# A minibinder interface on 8-oxo-dGTP diphosphatase

Target, 8-oxo-dGTP diphosphatase from Actinomycetes: MIEVREKAEGVQVIVLNPRGEVLLQLRDDDPDIPYPGRRCLPGGHLEDSEDPATAAVRELREEMSLHLPLAALHHVVTAHRSYGLEHTFWTPLDLDARRVPLTEGQAVRFHTIGEIRSMKLGYEDNLVLEDFFAARGHG

Starting minibinder, 66 residues: METLDELLEKYKDHLFAEPLKGAVKLLKKAKETGKMTEESRIIGDQFSSVFKSIDPKLEELYKKLM

The two are predicted to dock like this:
């Protein structure tokens, strides 16, 4: 069901720690998936009739056992990307990424803005992250 | 004597202030309604170090809420 749909509609979350680093997930090296082996923001697809914020909370809980309250989740942008409509949210959290139990992908790690600028992320995530930090006065 | 809300208001321009107010609101509601669950405690613990990063006193007051 989730992998077969008429139009892709997705959610992603910028998890920002107190050091200004962003949580990114390293995707599996499977050549049959989009952006194999690249890093991307955690996220997933909406289920039927699901609002985007609820989907973001659900996806991070399912994939990473992160329990995000809706009230701490802030909308950043909803945009048409090359692959479909994407809803981006952000929240502050500080966690030990080495202890995150993953159900998808290879690993999660916090990355500095400087590291991110030298990476080619999946899902066009470089652009949304640059806009996010520019709008919030991050240098 | 300073309350959590009063101290957090001093940091209203901080990038994390609004999301943290959201976490406080959720935990206050859970406590007031007697619905503190294991999930509410997990959520509360996740934000503790974020409060500390701004001001250790914020973390101190926040932990009393839990």
């Amino acid at each position: 069901m989730i992998e077969v749909r008429e139009k892709a509609e997705g959610v992603q979350v910028i998890v920002l720690n107190p050091r200004g680093e962003v949580l990114l997930q390293l995707r599996d090296d499977d050549p049959d998936i989009p952006y194999p082996g690249r890093r991307c923001l955690p996220g997933g697809h909406l289920e039927d009739s699901e609002d985007p914020a609820t989907a973001a909370v659900r996806e991070l809980r399912e994939e990473m056992s992160l329990h995000l309250p809706l009230a701490a989740l802030h909308h950043v942008v909803t945009a048409h990307r090359s692959y479909g409509l994407e809803h981006t949210f952000w929240t502050p959290l500080d966690l030990d990424a080495r202890r995150v139990p993953l159900t998808e992908g290879q690993a999660v790690r916090f990355h500095t803005i400087g590291e991110i600028r030298s990476m080619k992320l999946g899902y066009e995530d470089n652009l949304v992250l640059e806009d996010f930090f520019a709008a919030r006065g991050h240098g | 004597m300073e309350t959590l809300d009063e101290l957090l208001e001093k940091y209203k321009d901080h990038l994390f202030a609004e999301p943290l107010k959201g976490a406080v609101k959720l935990l206050k509601k859970a406590k007031e309604t007697g619905k503190m669950t294991e999930e509410s405690r997990i959520i509360g613990d996740q934000f503790s170090s974020v409060f500390k990063s701004i001001d250790p006193k914020l973390e101190e007051l926040y932990k009393k809420l839990m």

The site centred on target strand residues Trp90 and Pro92, with Leu16, Pro18 and Arg136 on one side and the loop carrying His67 and Pro69 on the other. Binder helix 2 laid Phe16 and Pro19 over the centre, just after Leu15 in the preceding loop. Binder helix 3 met target His67 and Pro69 and extended across Pro92 to Asp94.

All structures and effects on binding were computed, and none was measured. Each mutant was made from the current lead and compared with it.

## Helices 2 and 3 across the site

Once Q46H was introduced, the binder was predicted to bind more weakly. Binder Gln46 had rested against target His67 and hydrogen-bonded to its backbone, whereas the mutant could not be placed reliably. A shorter, more rigid histidine may have been unable to reproduce the bond made by the flexible glutamine.

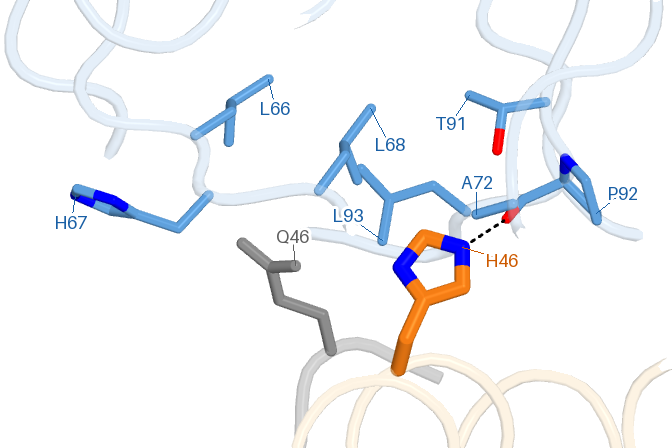
Q46H is shown with the old side chain in gray, the new one in orange and target residues, including His67, Leu68 and Pro92, in blue. Here and below, any dashes link polar atoms that lie close in one sampled model; a bond that most other predictions lack is treated as absent in the text.

Per the model, F16L with L26R probably lowered affinity sharply. Binder Phe16 had lain against target Leu16, Asn17, Pro18, Trp90 and Pro92, and binder Leu26 against target Pro69. No dependable binding mode emerged for the mutant. Either removing the broad ring or bringing a charge to a nonpolar contact could have been responsible.

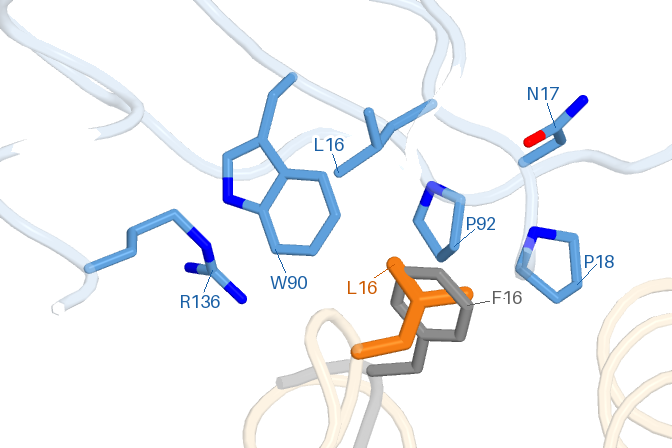
F16L is shown among target Leu16, Asn17, Pro18, Trp90, Pro92 and Arg136.

Under G22A, A23S and I42R, computed affinity hardly moved, and the starting design remained the current lead. Binder Arg42 kept the isoleucine's contact with target His67, added a hydrogen bond to its backbone and reached Pro69. Binder Ala22 only grazed target His74, and binder Ser23 made no lasting contact. The binder shifted, so that its Gln46 gained hydrogen bonds to target Thr91 and the Pro92 backbone while its Leu15, Pro19 and Ile43 each lost some packing. Gains and losses may have cancelled.

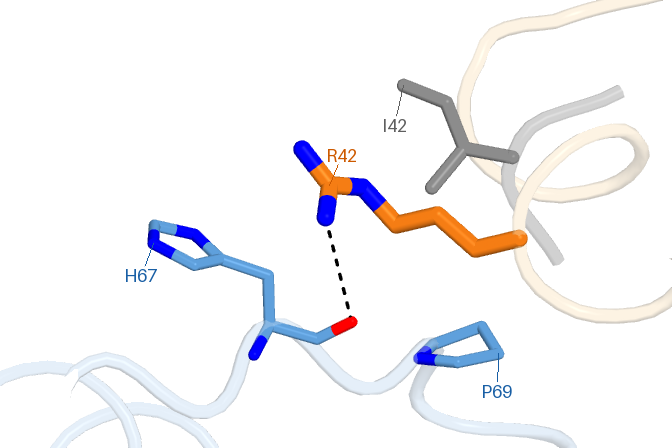
I42R is shown beside target His67 and Pro69, with the old binder overlaid on the new pose.

P19V, Q46W and V50N together were expected to lower affinity greatly. Binder Pro19 had nestled against target Ala72, His74, Trp90 and Pro92, and binder Val50 against target Pro92 and Leu93. The mutant's position was uncertain. It altered both of these nonpolar contacts and removed the binder Gln46 amide, so no single cause could be identified.

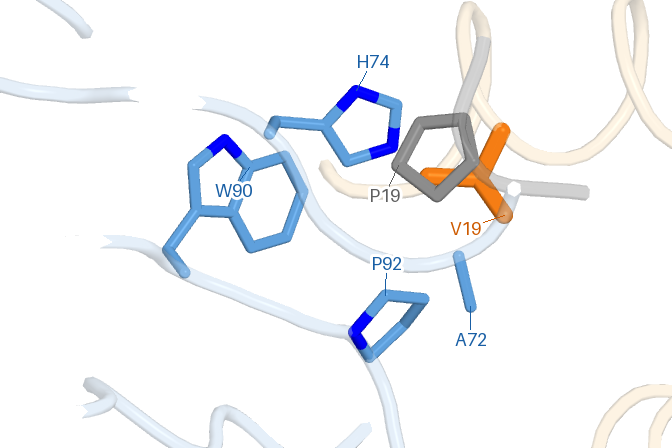
P19V is shown with target Ala72, His74, Trp90 and Pro92.

## The loop before helix 2

Versus the current lead, the L15E, D45E and M66F mutant was predicted to be much the stronger binder, and all three substitutions were carried forward. Binder Leu15 had leaned on target Trp90 and Arg136. Glutamate gave up the Trp90 contact but formed a salt bridge with Arg136, hydrogen-bonded to it through the binder backbone, and made another hydrogen bond to target His138. Binder positions 45 and 66 had no stable contact before or after. Pairing a carboxylate with this basic edge was therefore the likeliest explanation, although L15E was not tested alone.

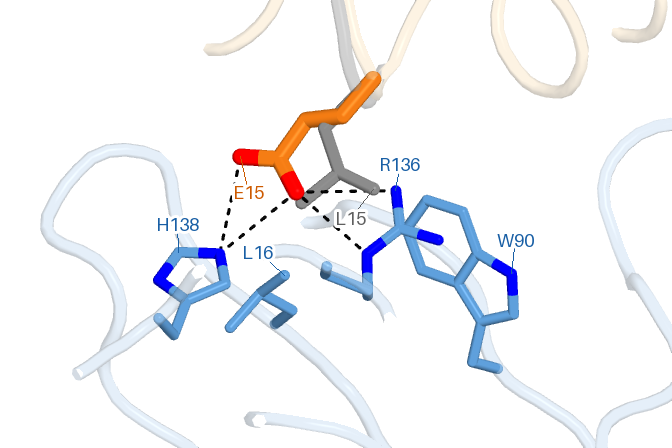
L15E is shown with target Leu16, Trp90, Arg136 and His138.

With E15I, G22A and S40T introduced, the design became a weaker binder in the model. Binder Ile15 touched target Trp90 and Arg136 much as leucine had, without the glutamate's salt bridge or hydrogen bonds. Binder Ala22 met target Ala71, binder Pro19 lost target Ala72, and binder Thr40 stayed out of the interface. The result supported a role for the polar contacts at position 15, though the other substitutions may have contributed.

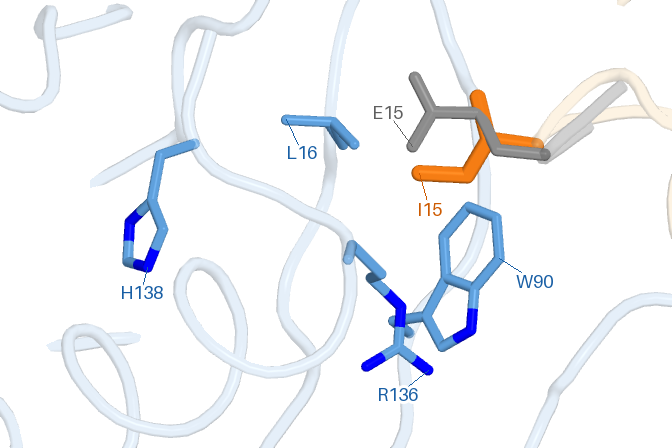
E15I is shown near target Leu16, Trp90, Arg136 and His138.

## The helix 2 face and outlying helix 4

According to the model, L20W probably cut affinity severely. Binder Leu20 had only brushed target Pro92, and tryptophan made no persistent contact. Binder Gln46 and Ser53 even gained hydrogen bonds, to the target Ser65 backbone and Asp94 respectively, so the contacts did not explain the drop. The bulky indole might have disturbed the binder's own packing.

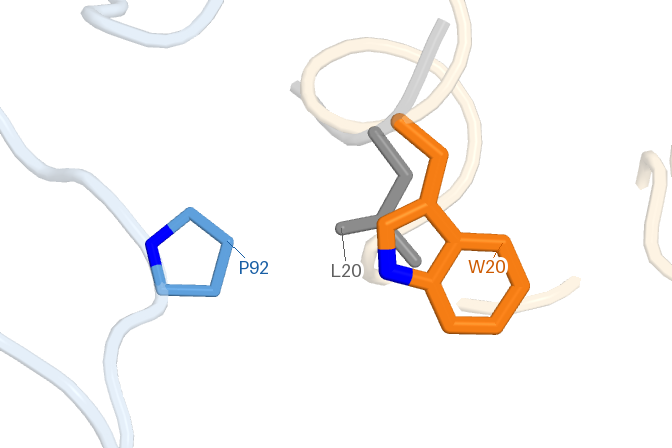
L20W is shown beside target Pro92.

Under F16L alone, predicted affinity fell steeply. Binder Phe16 had spanned the target surface from Leu16 and Pro18 to Trp90 and Pro92, and with leucine no convincing complex formed. Hydrophobicity alone thus seemed insufficient: a flat aromatic ring probably covered the proline and tryptophan rings better than a smaller, branched side chain.

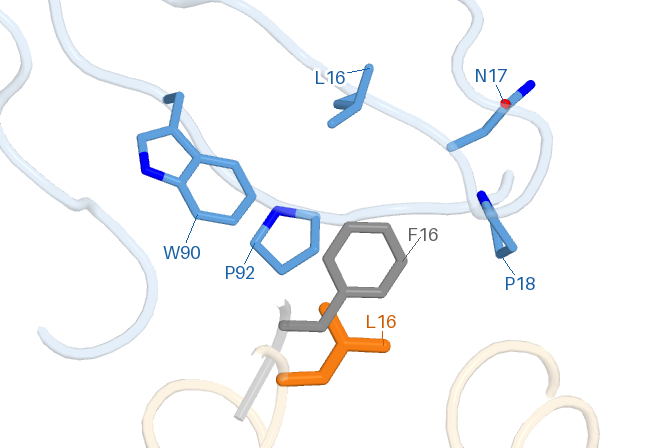
F16L is shown against target Leu16, Asn17, Pro18, Trp90 and Pro92.

L26F and K57E in the binder were expected to raise affinity, and this mutant became the current lead. Binder Phe26 sat on target Pro69 as leucine had, position 57 in helix 4 remained out of contact, and binder Phe47 lost its contact with target Pro92. Aromatic rings often stack well on proline, which may have helped, but the charge reversal could also have mattered.

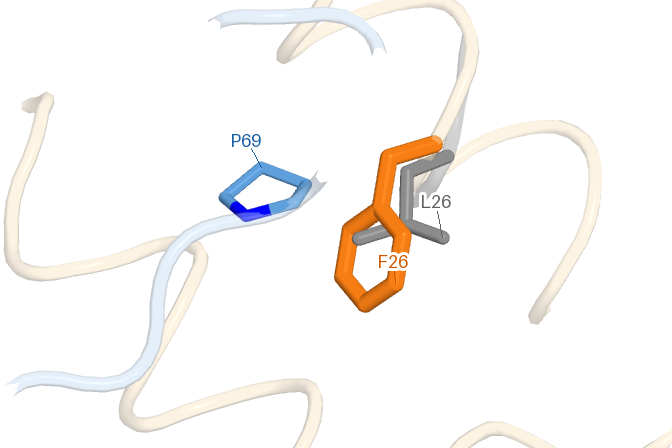
L26F is shown next to target Pro69.

Against the current lead, the K64E mutant was modelled as an about equally good binder and was not kept. Neither lysine nor glutamate at this helix 4 position engaged the target, which probably explained why reversing the charge mattered so little.

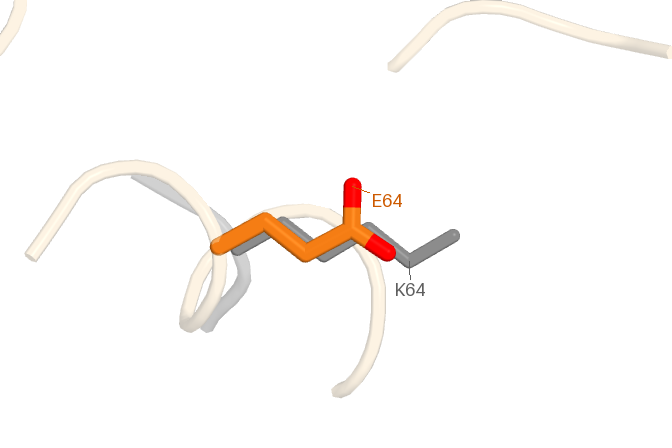
K64E is shown with no target residue near enough to be drawn.

Once G22A and F26Y were introduced, predicted binding became neither clearly tighter nor weaker, and the current lead stood. Binder Tyr26 preserved the contact with target Pro69, suggesting that either aromatic ring could serve, and binder Ala22 settled against target Ala71. Elsewhere contacts were traded: binder Phe47, for example, gained target Leu68 but lost Pro69 and Ala72.

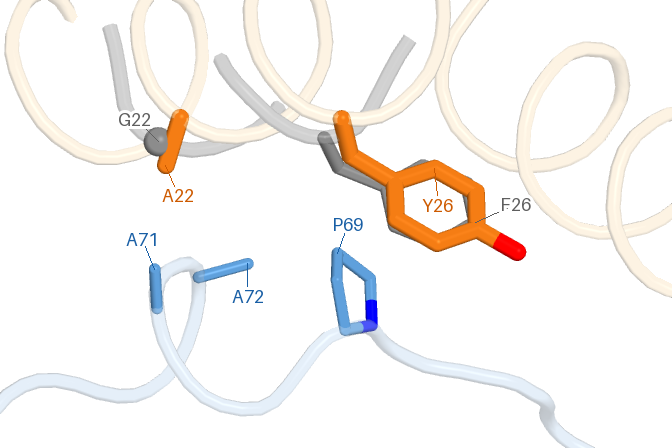
G22A and F26Y are shown with target Pro69, Ala71 and Ala72.

## The surface around target Pro92

Per the model, P19I with L20F probably reduced affinity by a wide margin. Binder Pro19 had fitted against target Ala72, His74, Trp90 and Pro92, with binder Leu20 at the fringe, but the mutant had no well-defined placement. As with the earlier valine, a branched residue may have fitted less well than compact proline, although neither replacement was tested alone.

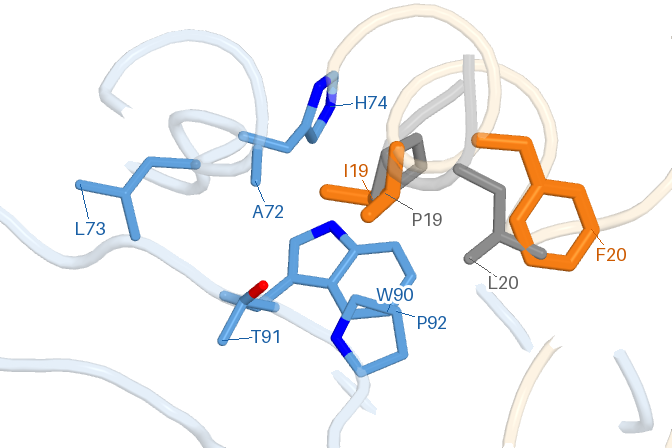
P19I and L20F are shown with target residues including Ala72, His74, Trp90 and Pro92.

Under F16I, V50A and S53Y, computed affinity moved far downward. The current lead had placed Val50 on target Pro92 and Leu93, and Ser53 on target Pro18, while the mutant gave no trustworthy arrangement. Given the F16L result, losing the binder Phe16 ring was a plausible cause. Shrinking position 50 and enlarging position 53 may have added to it.

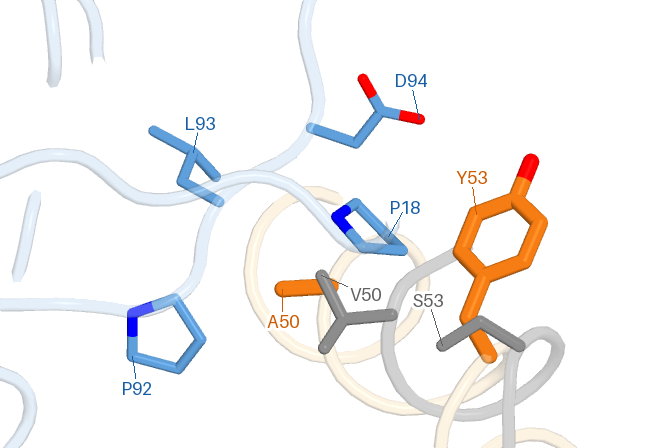
V50A and S53Y are shown with target Pro18, Pro92, Leu93 and Asp94.

## The target stretch from His67 to Ala72

L20R and F26K were expected to lower affinity drastically. The binder adopted a different pose, in which position 26 left target Pro69 and, as lysine, hydrogen-bonded to target Gln106. Binder Arg20 bonded to the backbone of target Leu102, Gly105 and Gln106. The charged side chains probably suited the original nonpolar surface poorly, and the new bonds apparently did not compensate.

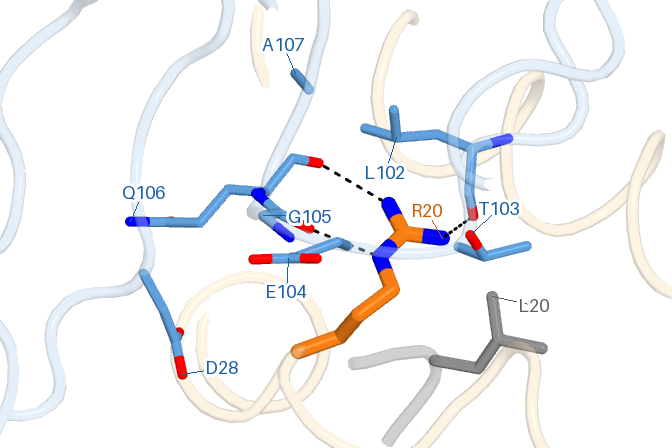
L20R is shown near target residues including Leu102, Gly105 and Gln106, with the old binder overlaid on the new pose.

Versus the current lead, the A23V mutant was predicted to be the stronger binder, and it was carried forward. Binder Ala23 had just reached target Ala72, whereas valine lightly touched both Ala72 and Pro69. Binder Glu39 and Phe47 also gained contacts with target His67 and Leu68 respectively. The modest extra bulk may have filled space and helped seat helix 3.

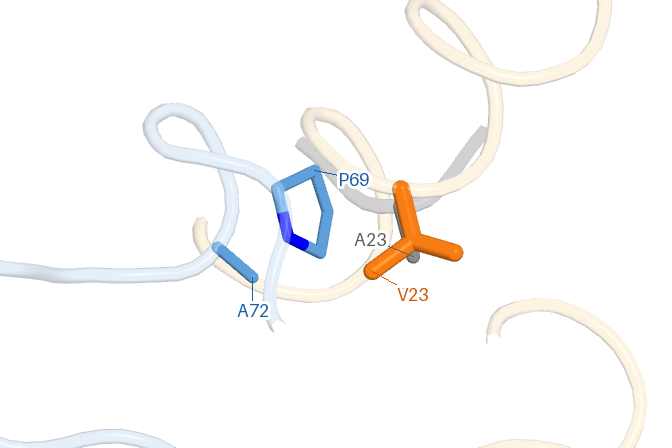
A23V is shown with target Pro69 and Ala72.

Once V23I, Q46W and F47Y were introduced, the design became a far weaker binder in the model. Binder Ile23 pressed more fully on target Pro69 and Ala72. Binder Trp46 lay along target Leu66, His67 and Leu68 but lacked the glutamine's hydrogen bond to the backbone. Binder Tyr47 left target Pro69 and Ala72, met Pro92 and hydrogen-bonded to Thr91. Binder Phe16, Pro19 and Ile42 each lost some contact, so the combined bulk may have disturbed the wider fit.

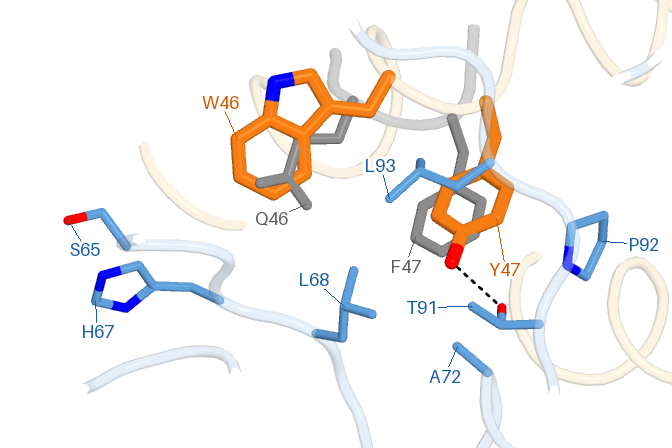
F47Y and Q46W are shown with target residues including His67, Leu68, Thr91 and Pro92.

## The interface as a whole

The best design was the A23V mutant, which carried L15E, A23V, L26F, D45E, K57E and M66F. It was predicted to bind far better than the starting design, and its interface was modelled with confidence.

Final sequence: METLDELLEKYKDHEFAEPLKGVVKFLKKAKETGKMTEESRIIGEQFSSVFKSIDPELEELYKKLF

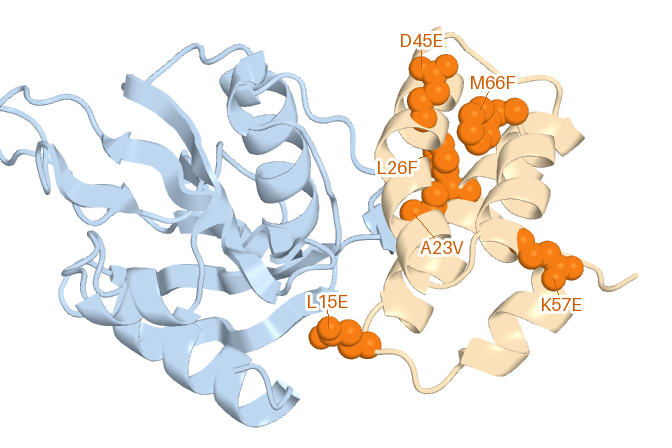
The final complex is shown with the target in pale blue, the binder in pale orange and the side chains that differ from the start as orange spheres.

The predictions favored a nonpolar centre with polar contacts at its edges. In the centre, binder Phe16 and Pro19 covered target Trp90 and Pro92, with the clearest evidence for keeping the aromatic ring at 16. Near target Pro69, they favored valine at binder position 23 and probably phenylalanine or tyrosine at 26, while binder Ile43, Phe47 and Val50 completed the nonpolar face. At the edges, they favored binder Gln46 against the target His67 backbone and, judging from combined substitutions, binder Glu15 facing target Arg136 and His138.

The predictions argued against leucine at binder position 16, histidine at 46 and tryptophan at 20, even though the original Leu20 made little contact. Combined mutants also cautioned against replacing binder Pro19 or Val50, putting positive charges at 20 or 26, and enlarging 23, 46 and 47 together.